Designing a nanobody against the quinol monooxygenase YgiN

A protein surface that mixes charged and nonpolar side chains poses a chemical problem. Covering the nonpolar groups is favorable, but every polar group stripped of water needs a new partner. We meet this problem on the helices and strands of YgiN, a quinol monooxygenase from Saccharothrix.

The target sequence is: MSILVRVEVTVPEAQLDEFRELAEKLTTAIEDEPGTIRYRWFTGKDPSMFVLIEEFVDEDAALDHNRNCGALLEKIATVSTVTRNDVYGTLSDDIKRELESKQGKFTFAPLFD

The starting nanobody is: QVQLQESGGGLVQAGGSLRLSCAASGTILSTTLTGWYRQAPGKERELVAGITSDGEITYADSVKSRFTISRDNAKNTVYLQMNSLKPEDTAVYYCAAFDSGLFWSRYWGQGTQVTVSS

Co-folded model of the target and the binder:
């Protein structure tokens, strides 16, 4: 079952240009990730808030994304703050437990098989 | 379970110095982005200084040349040396560690108050 992830971040005004550059680099970098199905950035009414929608074929694909893009993910974290992270799908017990131990992280299991 | 514990905050006069420490357990700080953030009353939390797993350092413009971040890998501890402190540096300072292996996670400390008087 695929894993869908919604990442909500806030970005200080002074760092918006650098954030946009890094977000574009991430979007380009995932083209080398066969297990990454979707990687789309969204904005809304609040100009400092952005949402990333990620979809991975499975947990291993999600972990591969973190390994492949590790340096870019570290860099974008210096110009943004994750305010909420929602993870949808069937997660291993270890991953689910780790996520649920953190503030601002929420897991959602499928309602229907 | 990851825990980050800050220490070293307090009251200091303008022009003075403080050294903040952040000791970690449950994660190895040298393998991930670690840093200091601050939040003044009525303001958003902002990055002050960060150090990546490969040692790349970033500073906020407002603290460049006055603050120095460092990491002691043997003690699994990150430091913020704050010199030439100004009243504008008054804030709660938070230690954070990025967990790139788990869906854009960060771990936060509880914060330490820094107050700079005129």
């Amino acid at each position: 079952m695929s894993i869908l992830v919604r990442v909500e971040v806030t970005v200080p005004e002074a760092q918006l240009d650098e954030f946009r550059e890094l977000a574009e680099k991430l979007t380009t970098a995932i083209e080398d990730e066969p297990g990454t199905i979707r990687y789309r950035w969204f904005t809304g009414k609040d100009p400092s808030m952005f949402v990333l929608i990620e979809e991975f074929v499975d947990e291993d694909a999600a972990l591969d994304h973190n390994r492949n893009c590790g340096a870019l993910l570290e860099k974008i974290a210096t110009v943004s703050t994750v305010t909420r992270n929602d993870v949808y799908g069937t997660l291993s017990d270890d991953i689910k437990r780790e996520l649920e131990s953190k503030q601002g992280k929420f897991t959602f299991a499928p309602l229907f098989d | 379970q990851v825990q980050l514990q800050e220490s070293g905050g307090g009251l200091v006069q303008a022009g003075g110095s403080l050294r903040l420490s952040c000791a970690a357990s449950g994660t190895i700080l040298s393998t991930t982005l670690t840093g200091w953030y601050r939040q003044a009353p009525g303001k958003e939390r902002e990055l002050v200084a960060g150090i990546t797993s490969d040692g790349e350092i970033t500073y906020a413009d407002s603290v460049k040349s006055r603050f120095t971040i460092s990491r002691d890998n043997a003690k699994n501890t990150v430091y913020l040396q704050m010199n030439s402190l100004k009243p504008e540096d008054t804030a709660v300072y938070y230690c954070a560690a990025f967990d790139s292996g788990l869906f854009w996670s960060r771990y936060w400390g509880q914060g330490t108050q820094v107050t700079v008087s005129s």

All structures and binding outcomes here are computational estimates, and none has been measured. Numbering runs sequentially along each chain and follows no antibody scheme. Each step mutates the reference, meaning the best binder so far. The starting design has no reliably predicted binding pose.

Step 1 mutates Ser53 to Gly in CDR2, with no established contacts to go on. The variant is predicted to be a weaker binder than the reference. Its pose is also uncertain, so contacts cannot explain the loss.

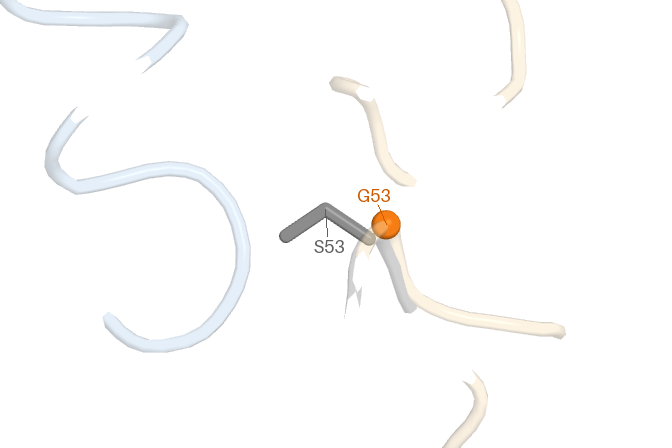
Ser53 to Gly, with the old binder laid onto the new pose and no target residue near enough to draw; close-ups show old side chains gray, new ones orange and target residues blue. These views use one predicted model apiece and draw its polar contacts as dashes; only those that persist from model to model count as bonds in the text.

Step 2 mutates Thr58 to Lys, also in CDR2 and also without known partners. In summary, the prediction is an improvement. A defined pose appears, with Lys58 forming a salt bridge to target Glu18. This charge pair plausibly helps settle the binder in one orientation. The variant becomes the reference.

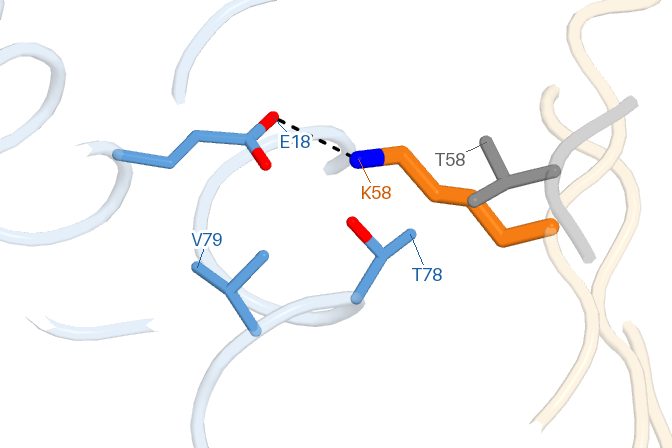
Thr58 to Lys, with target Glu18, Thr78 and Val79.

Step 3 mutates Leu102 to Glu in CDR3. The leucine rests against target Ile95, Glu98 and Leu99. The computed result is a loss of binding relative to the reference, and the pose becomes uncertain again. A carboxylate is probably ill suited to lying between nonpolar side chains and another acid.

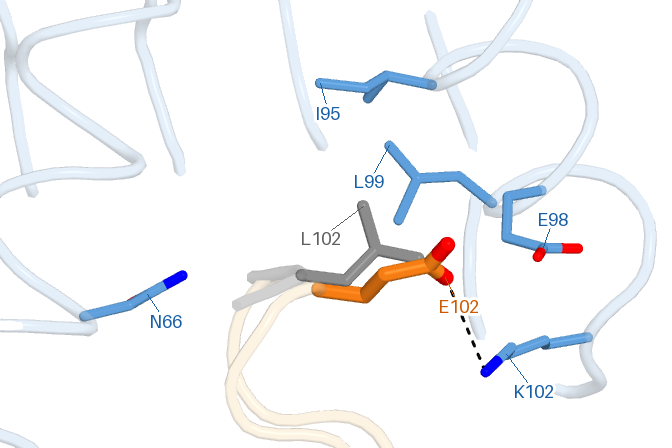
Leu102 to Glu, with target Asn66, Ile95, Glu98, Leu99 and Lys102.

Step 4 mutates Trp104 to Tyr and Tyr107 to Phe, both in CDR3. Trp104 lies among target Val7, Leu26, Trp41, Leu52, Leu73, Ile76 and Val82 and hydrogen bonds to target Glu54. Tyr107 hydrogen bonds to target Glu98 and leans on Lys102. The pair produces essentially unaltered predicted binding. Of its nonpolar partners, Tyr104 keeps only Leu73, and Phe107 keeps only Lys102. New packing by binder Leu102 on target Ala62 and Leu63 may compensate, but the contacts do not fully explain the tie. The reference stays.

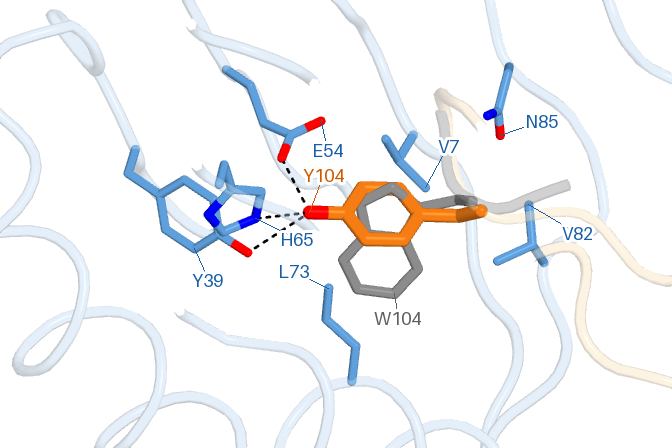
Trp104 to Tyr, with target Val7, Tyr39, Glu54, His65, Leu73, Val82 and Asn85.

Step 5 mutates Leu33 to Asn in CDR1, where the leucine covers target Glu74, Ala77 and Thr78. This variant is expected to bind more weakly, and it has no dependable pose. The helix face probably prefers nonpolar cover to an amide that needs hydrogen bond partners.

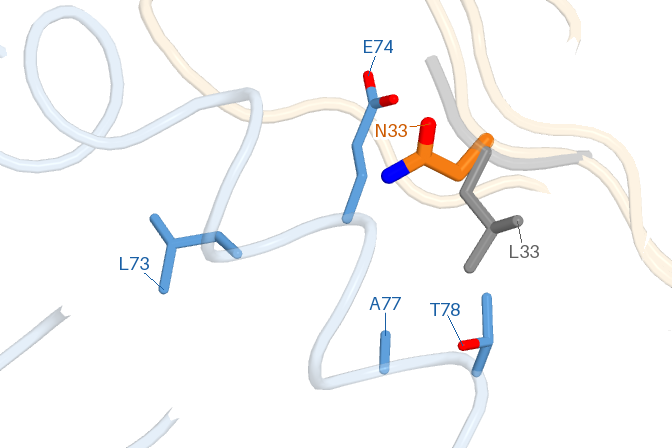
Leu33 to Asn, with the variant laid onto the earlier pose beside target Leu73, Glu74, Ala77 and Thr78.

Step 6 mutates Thr52 to Phe in CDR2 and Ser100 to Ala in CDR3. Thr52 only grazes target Glu74, and Ser100 makes a backbone hydrogen bond to target Asn66. The predicted verdict is a large improvement. Phe52 spreads over target Glu74, Lys75 and Thr78, Ala100 keeps the bond while adding packing on Asn66, and binder Lys58 gains a hydrogen bond to Thr78. A ring can cover the carbon stems of charged side chains, which may help here, but the credit cannot be divided. Both mutations enter the reference.

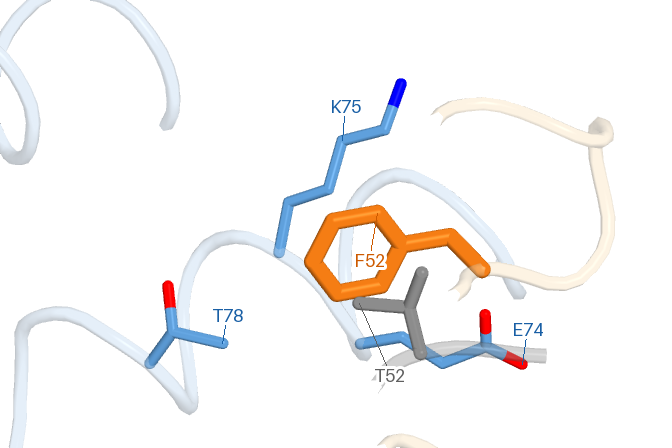
Thr52 to Phe, with target Glu74, Lys75 and Thr78.

Step 7 mutates Phe52 to Leu and Phe98 to Tyr. Phe52 has the contacts just described, and Phe98, in CDR3, sits on target Leu73, Glu74 and Ala77. Modelled binding shows a loss against the reference. Tyr98 retains its partners, whereas binder Leu52 reaches only target Lys75. Reduced cover of the helix is a likely cause, though the new hydroxyl could also matter.

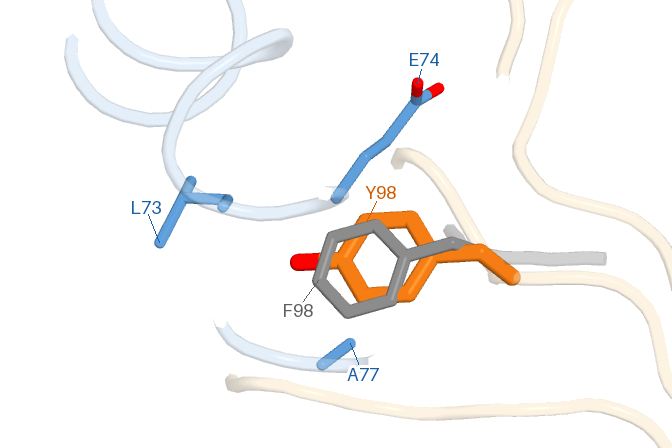
Phe98 to Tyr, with target Leu73, Glu74 and Ala77.

Step 8 mutates Ser53 to Asn and Asp54 to Met in CDR2. Ser53 hydrogen bonds to target Glu74 through both side chain and backbone, while Asp54 touches target Ala71 and pairs with Lys75. The result is much weaker predicted binding. Asn53 keeps only the backbone bond, and Met54 finds no lasting partner. Either lost polar interaction could be responsible.

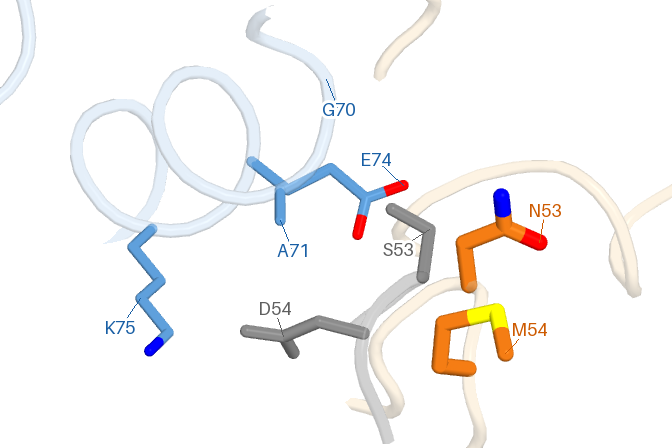
Ser53 to Asn and Asp54 to Met, with target Gly70, Ala71, Glu74 and Lys75.

Step 9 mutates Phe52 to Leu alone, replacing the ring that lies on target Glu74, Lys75 and Thr78. The variant is computed to be a weaker binder. Leucine reaches Glu74 and Lys75 but misses Thr78, suggesting that breadth matters as well as hydrophobicity. This mutation could by itself account for step 7.

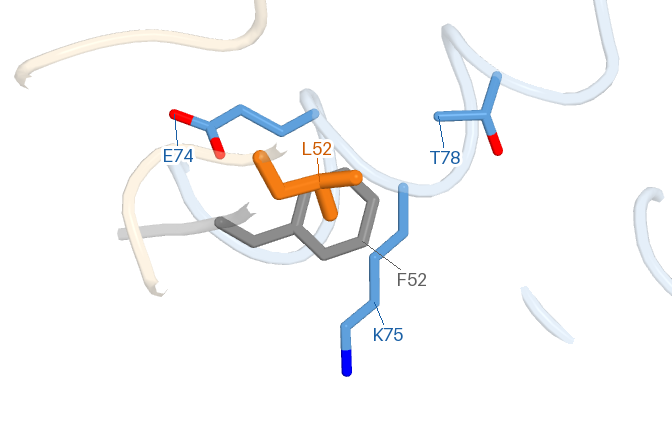
Phe52 to Leu, with target Glu74, Lys75 and Thr78.

Step 10 mutates Ile28 to Gln in CDR1 and Tyr107 to His. Ile28 brushes target Glu98, and Tyr107 bonds to that residue and leans on target Lys102. Overall, the change is predicted to be neutral. Gln28 makes no steady contact, and His107 hydrogen bonds to Lys102 instead. Both positions seem tolerant, and the reference is kept.

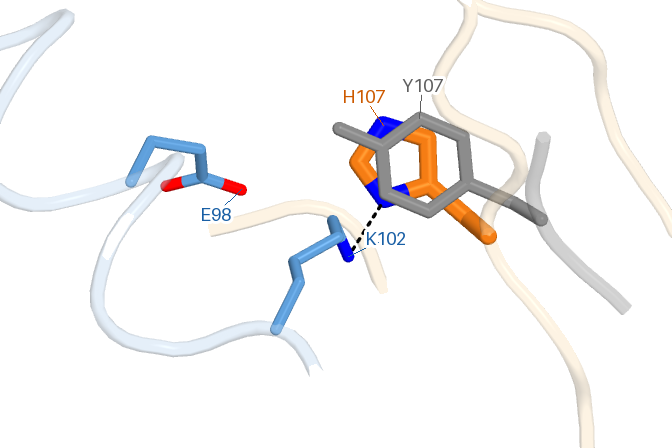
Tyr107 to His, with target Glu98 and Lys102.

Step 11 mutates Ser53 to Asn and, in CDR3, Ser105 to Glu. Ser53 bonds to target Glu74, and Ser105 just reaches target Lys105. The calculation gives a large loss of binding. Glu105 packs on target Lys102 and forms a salt bridge with Lys105, but the pose shifts and Asn53 trades Glu74 for packing on target Gly70. Asn53 is shared with step 8, which makes it a suspect, though it is not tested alone.

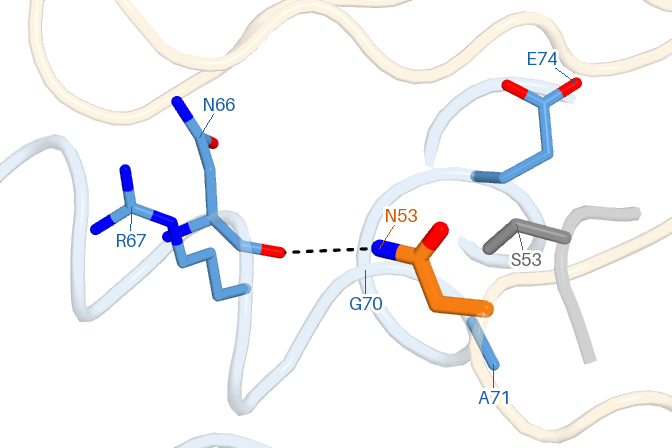
Ser53 to Asn, with target Asn66, Arg67, Gly70, Ala71 and Glu74.

Step 12 mutates Phe52 to Glu and Trp104 to His. Phe52 covers the helix around target Lys75, and Trp104 nestles among target Val7, Leu52, Leu73, Ile76 and Val82. Together they produce far weaker modelled binding. Glu52 pairs with Lys75 but sits close to the like charge of target Glu74. His104 bonds to target Glu54 and packs only on Leu73. Since Tyr104 lost similar packing without a net penalty, repulsion or histidine's greater polarity may matter more.

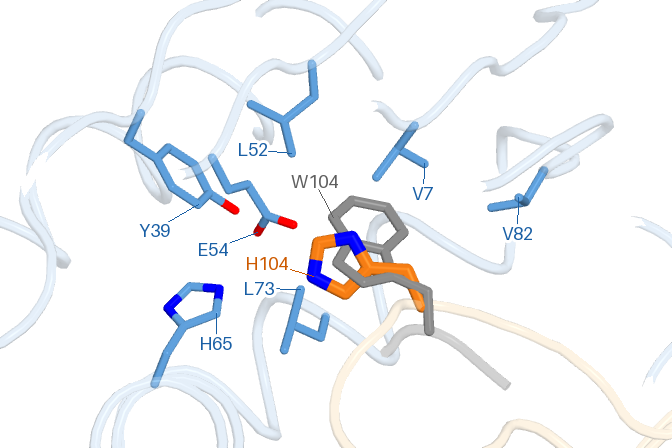
Trp104 to His, with target Val7, Tyr39, Leu52, Glu54, His65, Leu73 and Val82.

Step 13 mutates Glu56 to Arg in CDR2 and Phe98 to Thr. Glu56 forms a salt bridge with target Lys75, and Phe98 covers target Leu73, Glu74 and Ala77. The variant is predicted to be a much weaker binder, with no trustworthy pose. Reversing a charge beside a lysine and removing a broad ring are both plausible causes.

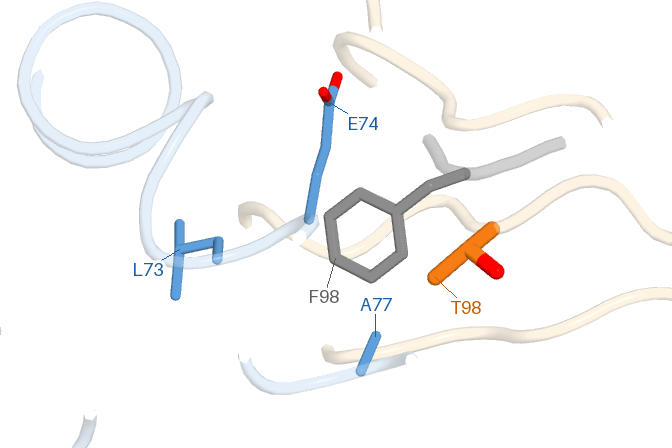
Phe98 to Thr, with target Leu73, Glu74 and Ala77.

Step 14 mutates Arg106 to Glu in CDR3. The arginine packs on target Ala77 and hydrogen bonds to the backbone of Ala77 and Ser80. The computed outcome is a setback. Glu106 merely brushes target Lys102, and binder Trp104 loses packing on target Val7 and Leu52. The likely reason is that backbone carbonyls near a helix end want a hydrogen bond donor, which a carboxylate cannot supply.

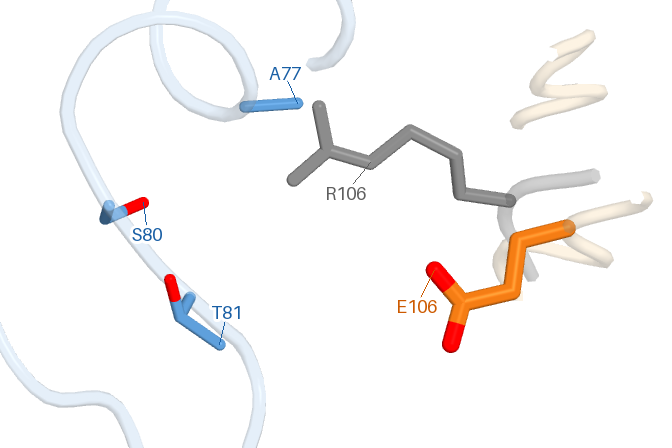
Arg106 to Glu, with target Ala77, Ser80 and Thr81.

Step 15 mutates Ile28 to Asn and Phe103 to Leu. Ile28 grazes target Glu98. Phe103, in CDR3, packs among target Val5, Ala62, Val87, Leu91, Ile95 and Leu99, and its backbone bonds to target Asn85 and Lys105. Predicted binding falls below that of the reference. Asn28 has no steady partner, and Leu103 only skims target Asn66. Given the tolerance at position 28 in step 10, losing the buried ring is the likelier cause.

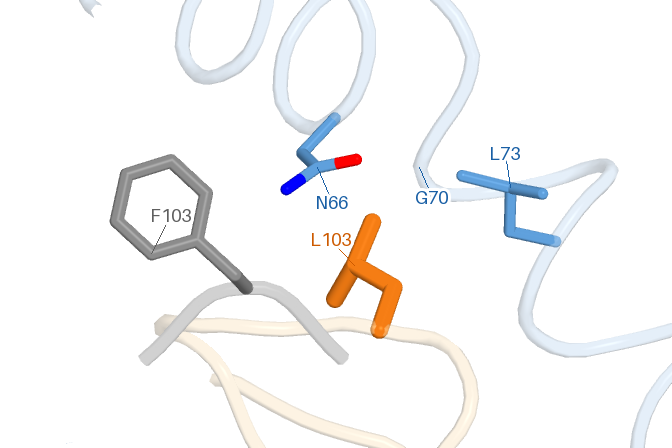
Phe103 to Leu, with the old binder laid onto the new pose beside target Asn66, Gly70 and Leu73.

Step 16 mutates Gly101 to Ser and Ser105 to Thr in CDR3. Gly101 lightly touches target Leu63 and Asn66, as Ser105 does target Lys105. The pair yields tighter predicted binding. Ser101 makes a backbone hydrogen bond to Asn66, Thr105 packs on target Lys102 and Lys105, and binder Trp104 gains a backbone bond to Lys105. These modest additions may steady the loop, though neither is tested alone. Both are carried forward.

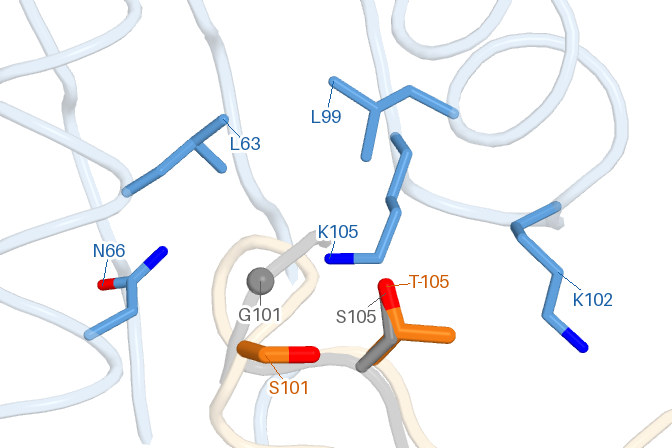
Ser105 to Thr and Gly101 to Ser, with target Leu63, Asn66, Leu99, Lys102 and Lys105.

This variant is the best overall, with a confidently modelled interface and far better predicted binding than the start. It carries Phe52, Lys58, Ala100, Ser101 and Thr105.

Its sequence is: QVQLQESGGGLVQAGGSLRLSCAASGTILSTTLTGWYRQAPGKERELVAGIFSDGEIKYADSVKSRFTISRDNAKNTVYLQMNSLKPEDTAVYYCAAFDASLFWTRYWGQGTQVTVSS

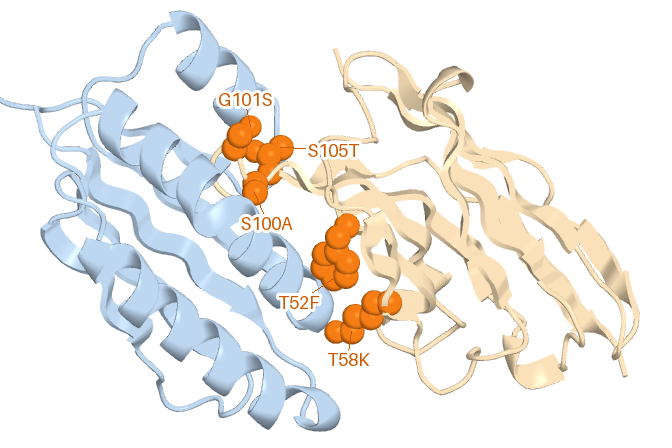
The final complex, with the target pale blue, the binder pale orange and side chains that differ from the start as orange spheres.

The predictions favor a binder that reaches into the target's nonpolar interior with CDR3 aromatics, Phe103 and Trp104, although tyrosine at 104 is tolerated in one paired change. They also favor broad nonpolar cover, from binder Leu33, Phe52 and Phe98, on the target helix running from Leu73 to Thr78. Around this packing, the preferred designs place Lys58 opposite target Glu18, Ser53 on target Glu74, acids at 54 and 56 near target Lys75, and Arg106 against the backbone of target Ala77. Small residues at binder positions 100, 101 and 105 fit well together, while 28 and 107 appear permissive.

The predictions argue against acids at binder positions 102 and 106, asparagine at 33 and a smaller side chain in place of Phe52. With less certainty, they also disfavor replacing Ser53, shrinking Phe98 or Phe103, and adding a salt bridge at the expense of existing packing.